The site on this target is mostly greasy but not uniformly so. A helical face offers aliphatic and methionine side chains with polar ones scattered among them, a neighbouring strand carries a tyrosine, and a proline-rich loop closes one edge. A binder has to cover the hydrophobic surface without burying polar groups that go unsatisfied. The target is an antibiotic biosynthesis monooxygenase from Gammaproteobacteria, possibly one domain of a longer protein, and the binder is a nanobody. None of the binders here has been made or tested; their structures are modelled and their effects on binding are predicted.

Target sequence: MAVHVLLESKIKSGQADQAIAFIQQNLDNVRSFDGCSQVKVLFDEPKQTMLFDEIWNSPDHHQRYIESISKSGVMATLVGFLEAPPTVSYLYPSAL

Starting nanobody: EVQLVESGGGLVQAGGSLRLSCVASGITLNPIRTAWYRQPPGNERDWVATIFVDVPFYADSVKGRFTVSRDNAKNTLYLQMNSLEPEDTATYYCWDDTRKIWGQGTLVTVSS

In the starting model, CDR2 does much of the work. Binder F52 lies against target M75, V79, P86 and V88, while binder F57 covers V79, A84 and P85. Binder V53 meets I66 and M75, and D54 hydrogen-bonds to S70. From CDR1, P31 and I32 contact Q63, and the R33 side chain hydrogen-bonds to the backbone of P86. In CDR3, T98 touches Y90.

The first design combines P31I/F52Y/T98V, and it is predicted to strengthen binding. In CDR1, I31 keeps the proline's contact with target Q63 and adds E67. In CDR2, Y52 gains P85 but gives up V88. In CDR3, V98 still meets Y90, and valine is probably the better match for that aromatic ring because it is less polar than threonine. The three mutations are not separated, but all become part of the template.

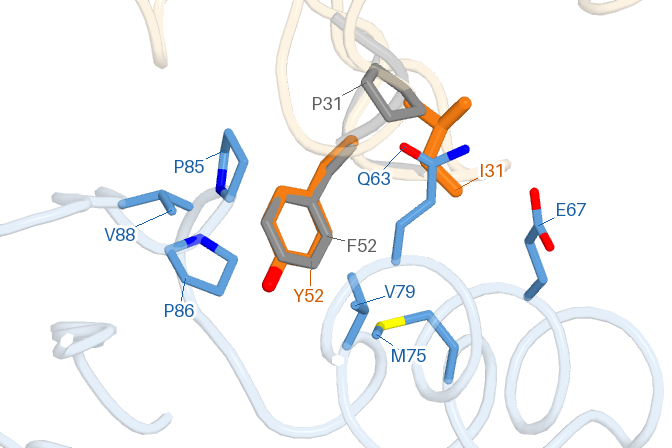
P31I and F52Y beside target residues Q63, E67, M75, V79, P85, P86 and V88, with the old side chains in gray, the new ones in orange and the target in blue. These views use one predicted model apiece and draw its polar contacts as dashes; only those that persist from model to model count as bonds in the text.

Next comes R33G/Y52F, which underperforms the template in silico. The template's R33 hydrogen-bonds to the backbone of target P86 and packs against V88; G33 has no side chain to do either. F52 recovers V88 but loses P85. The missing arginine contacts are a likely cause, and the template stays as it was.

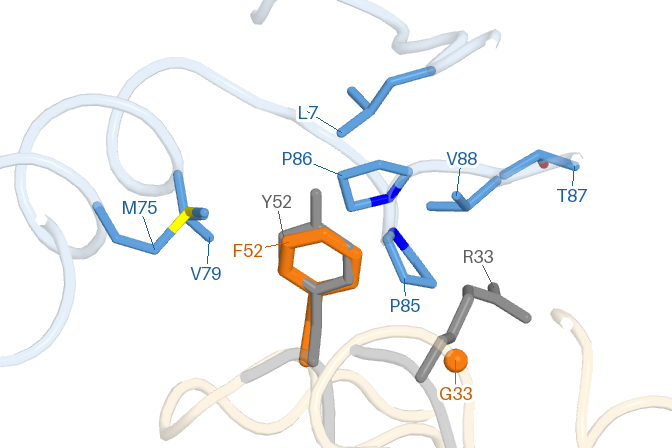
R33G and Y52F, drawn with target residues M75, V79, P85, P86 and V88.

R33E/Y52F puts a glutamate at the same CDR1 position, and predicted affinity is essentially unchanged. E33 only grazes target P85 to V88, yet binder D97 and K100 in CDR3 both form hydrogen bonds to the backbone of V88, which may offset the loss. Since Y52F is shared with the previous design, the comparison suggests that glycine is worse than glutamate here. The template is retained.

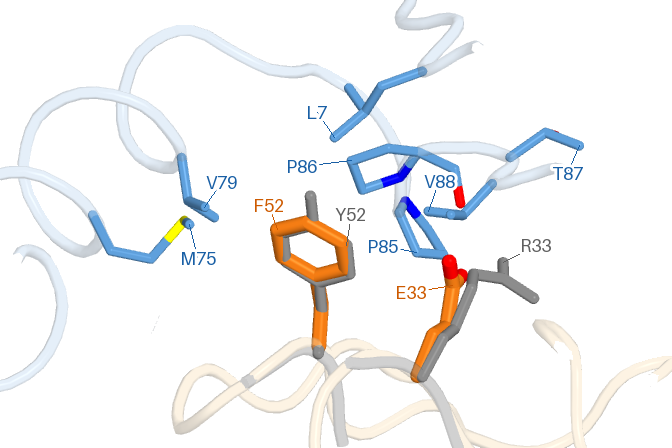
R33E and Y52F near target residues M75, V79, P85, P86, T87 and V88.

With Y52L/F57I, both CDR2 aromatics become aliphatic, and the design is predicted to weaken binding. L52 holds only target M75, and I57 only V79. The binder shifts, bringing framework W47 onto A84 and P85, but that does not make up the difference. Smaller side chains probably cover this broad surface less well. Neither mutation is kept.

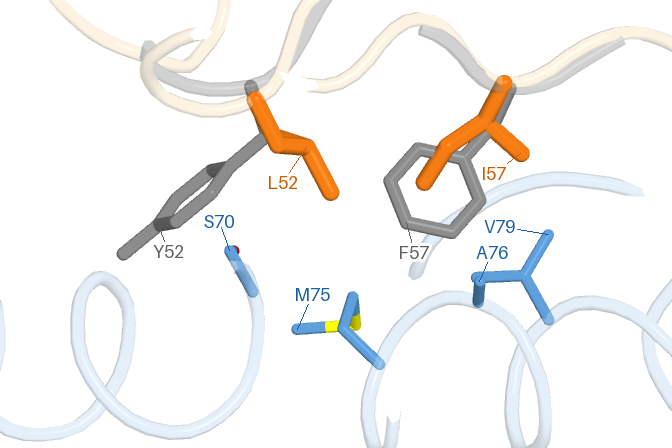
Y52L and F57I over target residues S70, M75, A76 and V79, with the old binder laid onto the new pose.

I31D/Y52R/F57T brings charge or polarity to three contact positions, and predicted affinity decreases sharply. The template's residues there cover target Q63 and E67, M75 and V79, and A84 to P86; the modelling finds no reliable placement for the replacements. Two charges and a small polar group are likely poor substitutes on a largely hydrophobic surface, and D31 would also sit near acidic E67. The template stands.

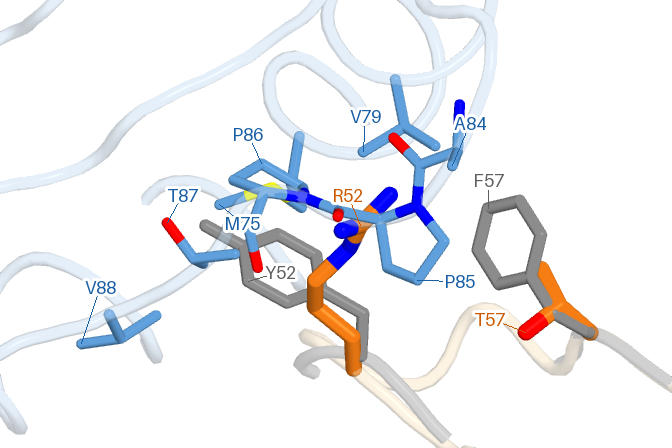
Y52R and F57T laid onto the earlier design's pose, with target residues M75, V79, A84, P85 and P86.

Y52L/F57W pairs the same leucine with a larger aromatic, and it falls far below the template in predicted binding. L52 is left with target P86 alone. W57 reaches L82, E83, A84 and P85 but no longer covers V79. The bulk of tryptophan may redirect this contact toward the loop and away from the helix. The template does not change.

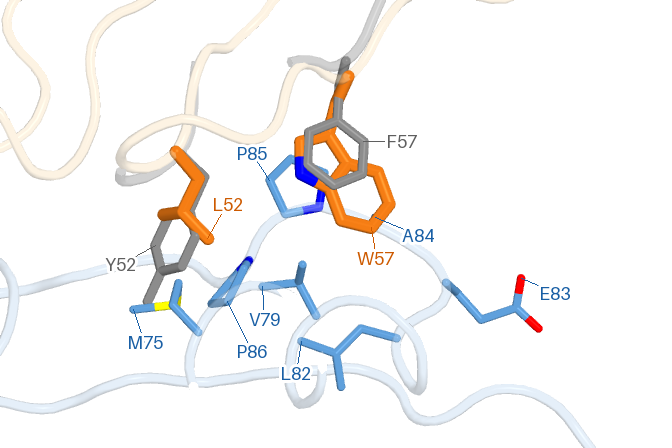
Y52L and F57W alongside target residues M75, V79, L82, E83, A84, P85 and P86.

Y52F/V53I leaves CDR2 fully hydrophobic at both positions, and the design ranks level with the template in silico. F52 keeps every contact of the tyrosine and adds target L7, while I53 still meets I66 and M75. The hydrogen bond from binder D54 to S70 disappears, so that bond may contribute little to the prediction. Neither mutation is carried forward.

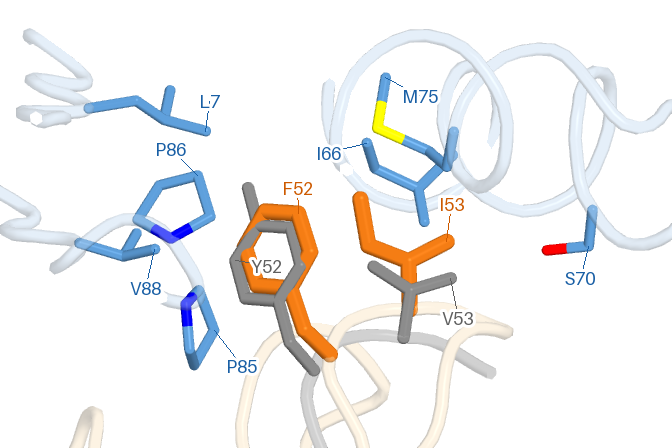
Y52F and V53I around target residues L7, I66, S70, M75, P85 and P86.

In CDR1, I31V/R33I is predicted to weaken binding. V31 has no lasting contact where I31 touches target Q63 and E67, perhaps because valine is shorter. I33 keeps V88 but cannot hydrogen-bond to the backbone of P86 as arginine does. Either loss could matter, and the pair does not say which dominates. The template remains.

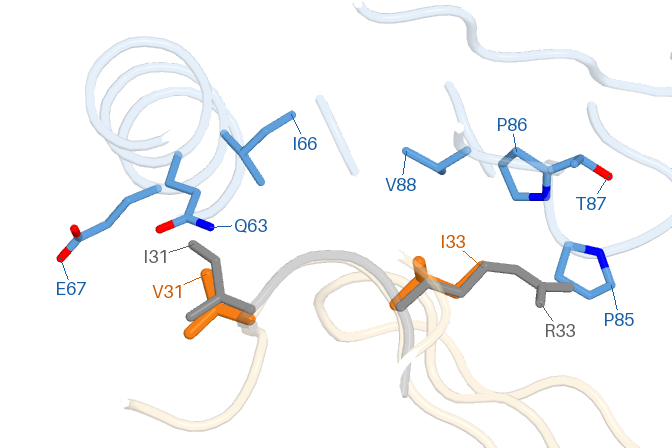
I31V and R33I near target residues Q63, I66, E67, P86 and V88.

Y52L/V55I, both in CDR2, underperforms by a wide margin. L52 holds target P85 and P86 but drops M75 and V79, whereas I55 keeps the V79 contact made by valine. Binder V53 also loses M75, and F57 loses A84. Weaker coverage of the helix by leucine is a plausible factor, though these changes look modest for so large a predicted drop. Both mutations are dropped.

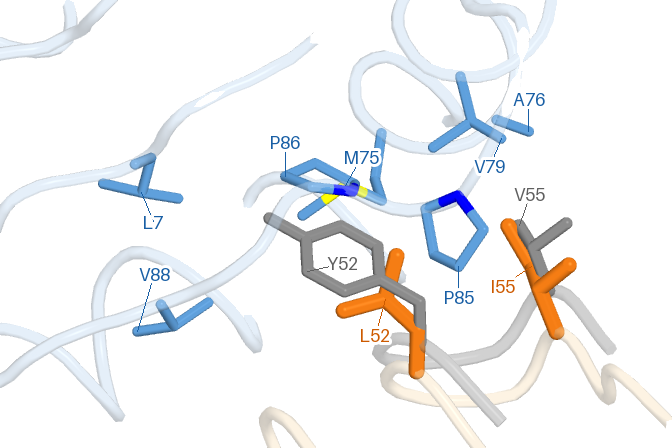
Y52L and V55I facing target residues M75, A76, V79, P85 and P86.

I32L/V98K changes one residue in CDR1 and one in CDR3, and predicted affinity decreases. L32 looks productive, adding target H62 and Y90 to the I66 and V88 contacts of isoleucine. K98, however, only brushes Y90, which V98 packs against. A charged lysine is probably a poor replacement for that hydrophobic contact. The template keeps I32 and V98.

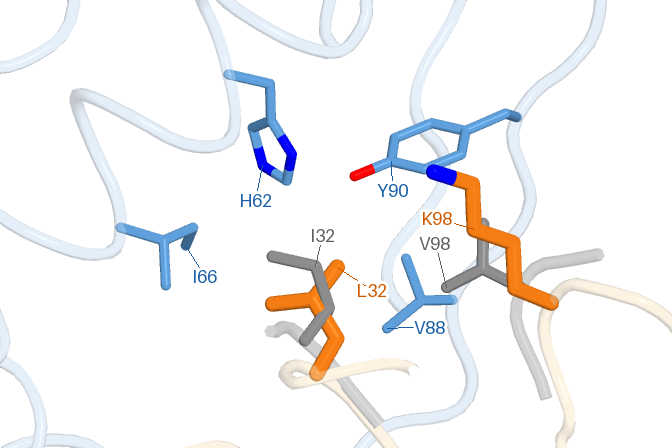
I32L and V98K with target residues H62, I66, V88 and Y90.

F57D/V98F is predicted to bind far more weakly than the template. F57 normally covers target V79, A84 and P85, and V98 meets Y90; neither replacement can be placed reliably in the model. An acidic side chain is an unlikely partner for the hydrophobic patch under position 57, but the effect of F98 cannot be separated from it. Neither mutation enters the template.

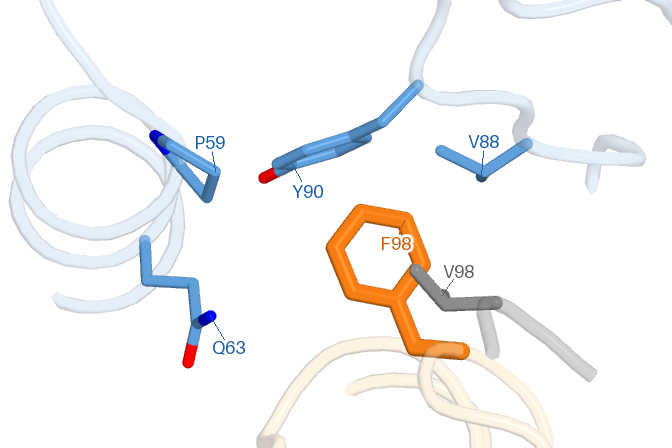
V98F, drawn with target residues P59, Q63, V88 and Y90.

I32P/R33G/T50F alters CDR1 twice and CDR2 once, and it ranks below the template. P32 trades target I66 for Y90, G33 again makes no contact, and F50 still meets P85 just as threonine does. The binder shifts, and Y52 loses V79 and P85 while picking up I66. The absent side chain at position 33 may contribute, but three mutations and a moved pose prevent a firm assignment. The template is unchanged.

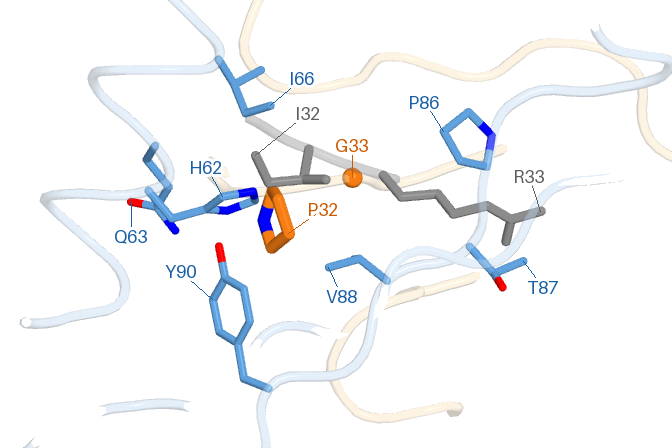
I32P and R33G beside target residues H62, Q63, I66, P86, V88 and Y90.

For I31L/Y52D/F57L, the prediction is again weaker binding. L31 has no steady contact, D52 only skims target I66, S70 and M75, and L57 touches A76 in place of V79, A84 and P85. The pose moves, and W47 gains V79, A84 and P85. Putting a charge where an aromatic covered the helix is a likely liability. None of the three is adopted.

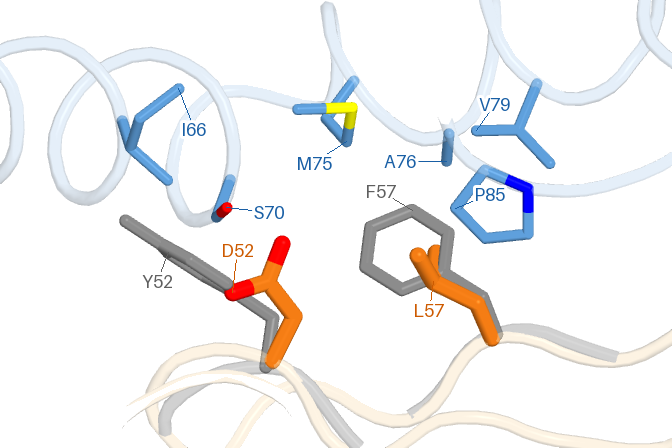
Y52D and F57L near target residues I66, S70, M75, A76, V79 and P85, with the old binder laid onto the new pose.

I32Q/Y52F/V55N also underperforms the template in silico. Q32 loses the contacts that I32 makes with target I66 and V88, which fits the idea that a polar side chain suits this hydrophobic spot poorly. F52 and N55 largely keep their partners, but binder F57 loses V79. The template carries on as before.

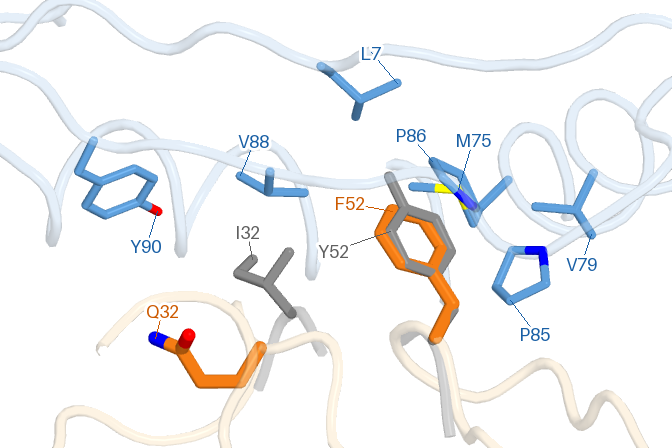
I32Q and Y52F, shown with target residues M75, V79, P85, P86, V88 and Y90.

V53A/K100R trims a CDR2 side chain and exchanges one basic CDR3 residue for another; it outperforms the template in silico. The contacts do not explain why. A53 keeps target M75 but loses I66, the D54 hydrogen bond to S70 is gone, and R100 only grazes S89, much as K100 grazes V88. Both mutations join the template, with their individual effects unresolved.

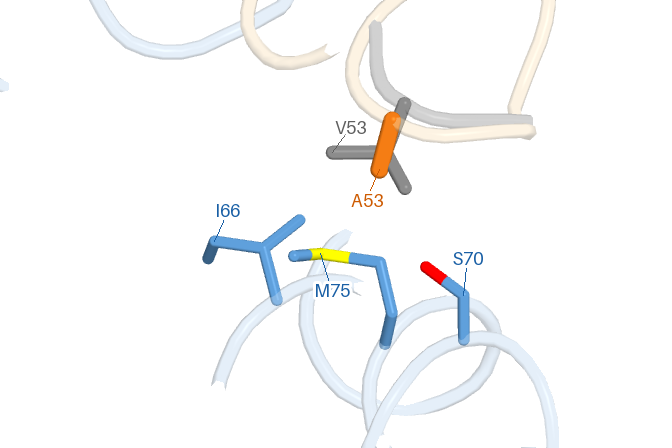
V53A above target residues I66, S70 and M75.

Y52F/D54L/V55Y, all in CDR2, is predicted to weaken binding. F52 gains target L7 but loses P85, L54 touches S70 as lightly as D54 does, and Y55 still packs against V79. R33 and W47 even pick up loop contacts, so the contact pattern offers no clear reason for the decline. The template is kept.

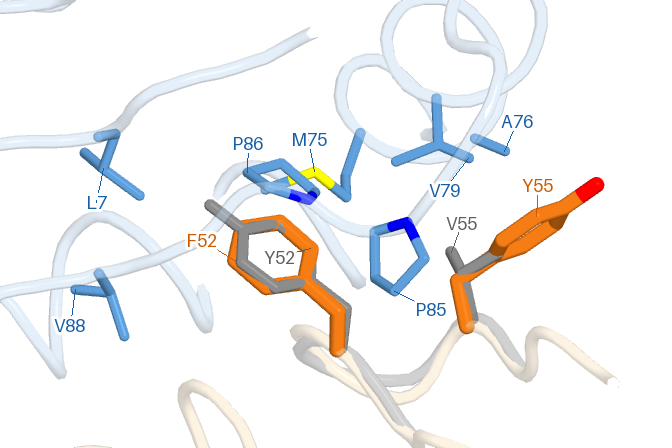
Y52F and V55Y around target residues L7, M75, A76, V79, P85 and P86.

I32L/R33S returns to CDR1, and this time predicted affinity increases. L32 gives up target Q63 but adds Y90 while holding I66 and V88. S33 loses the arginine's hydrogen bond to the P86 backbone and only grazes V88, yet the R100 side chain now hydrogen-bonds to the V88 backbone. That bond and the leucine contact may together compensate. Both mutations are carried forward.

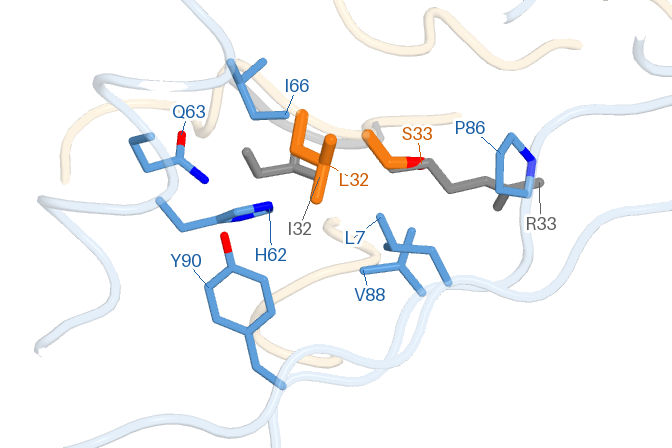
I32L and R33S near target residues H62, Q63, I66, P86, V88 and Y90.

This last design is the overall best, and it is predicted to bind far more strongly than the starting nanobody. It carries P31I/I32L/R33S/F52Y/V53A/T98V/K100R.

Best design: EVQLVESGGGLVQAGGSLRLSCVASGITLNILSTAWYRQPPGNERDWVATIYADVPFYADSVKGRFTVSRDNAKNTLYLQMNSLEPEDTATYYCWDDVRRIWGQGTLVTVSS

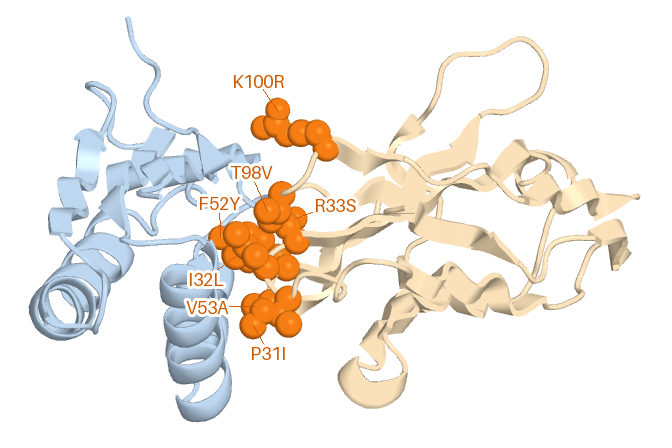
The whole modelled complex, with the target in pale blue, the nanobody in pale orange and the side chains that differ from the start as orange spheres.

For this target, the predictions favor a hydrophobic core built from CDR1 and CDR2, with CDR3 closing the strand side. Position 52 wants a large aromatic to cover target M75, V79 and P86. Tyrosine is in the best design, phenylalanine comes out level in two pairs, and every design with leucine, arginine or aspartate there ranks lower. Position 57 is best left as phenylalanine over V79, A84 and P85: every replacement appears in a weaker design, though never alone.

At position 31, isoleucine is favored against Q63, I66 and E67; valine, leucine and aspartate all occur in losing combinations. Position 32 suits an aliphatic side chain that reaches I66 and V88. Leucine also reaches Y90, but its own contribution is not isolated, while proline and glutamine appear only in weaker designs. Valine at 98 is the preferred partner for Y90, with lysine and phenylalanine both in designs that fall behind.

Some positions are more forgiving than their contacts suggest. The arginine at 33 can be replaced by serine when leucine is at 32, and glutamate is tolerated, but glycine and isoleucine accompany losses. Alanine at 53 is acceptable despite its smaller contact, and arginine at 100 can hydrogen-bond to S89 and the V88 backbone. Valine at 55 remains the safe choice. Above all, the predictions advise against placing charge at 52 or 57, and against judging a mutation by its contact count alone.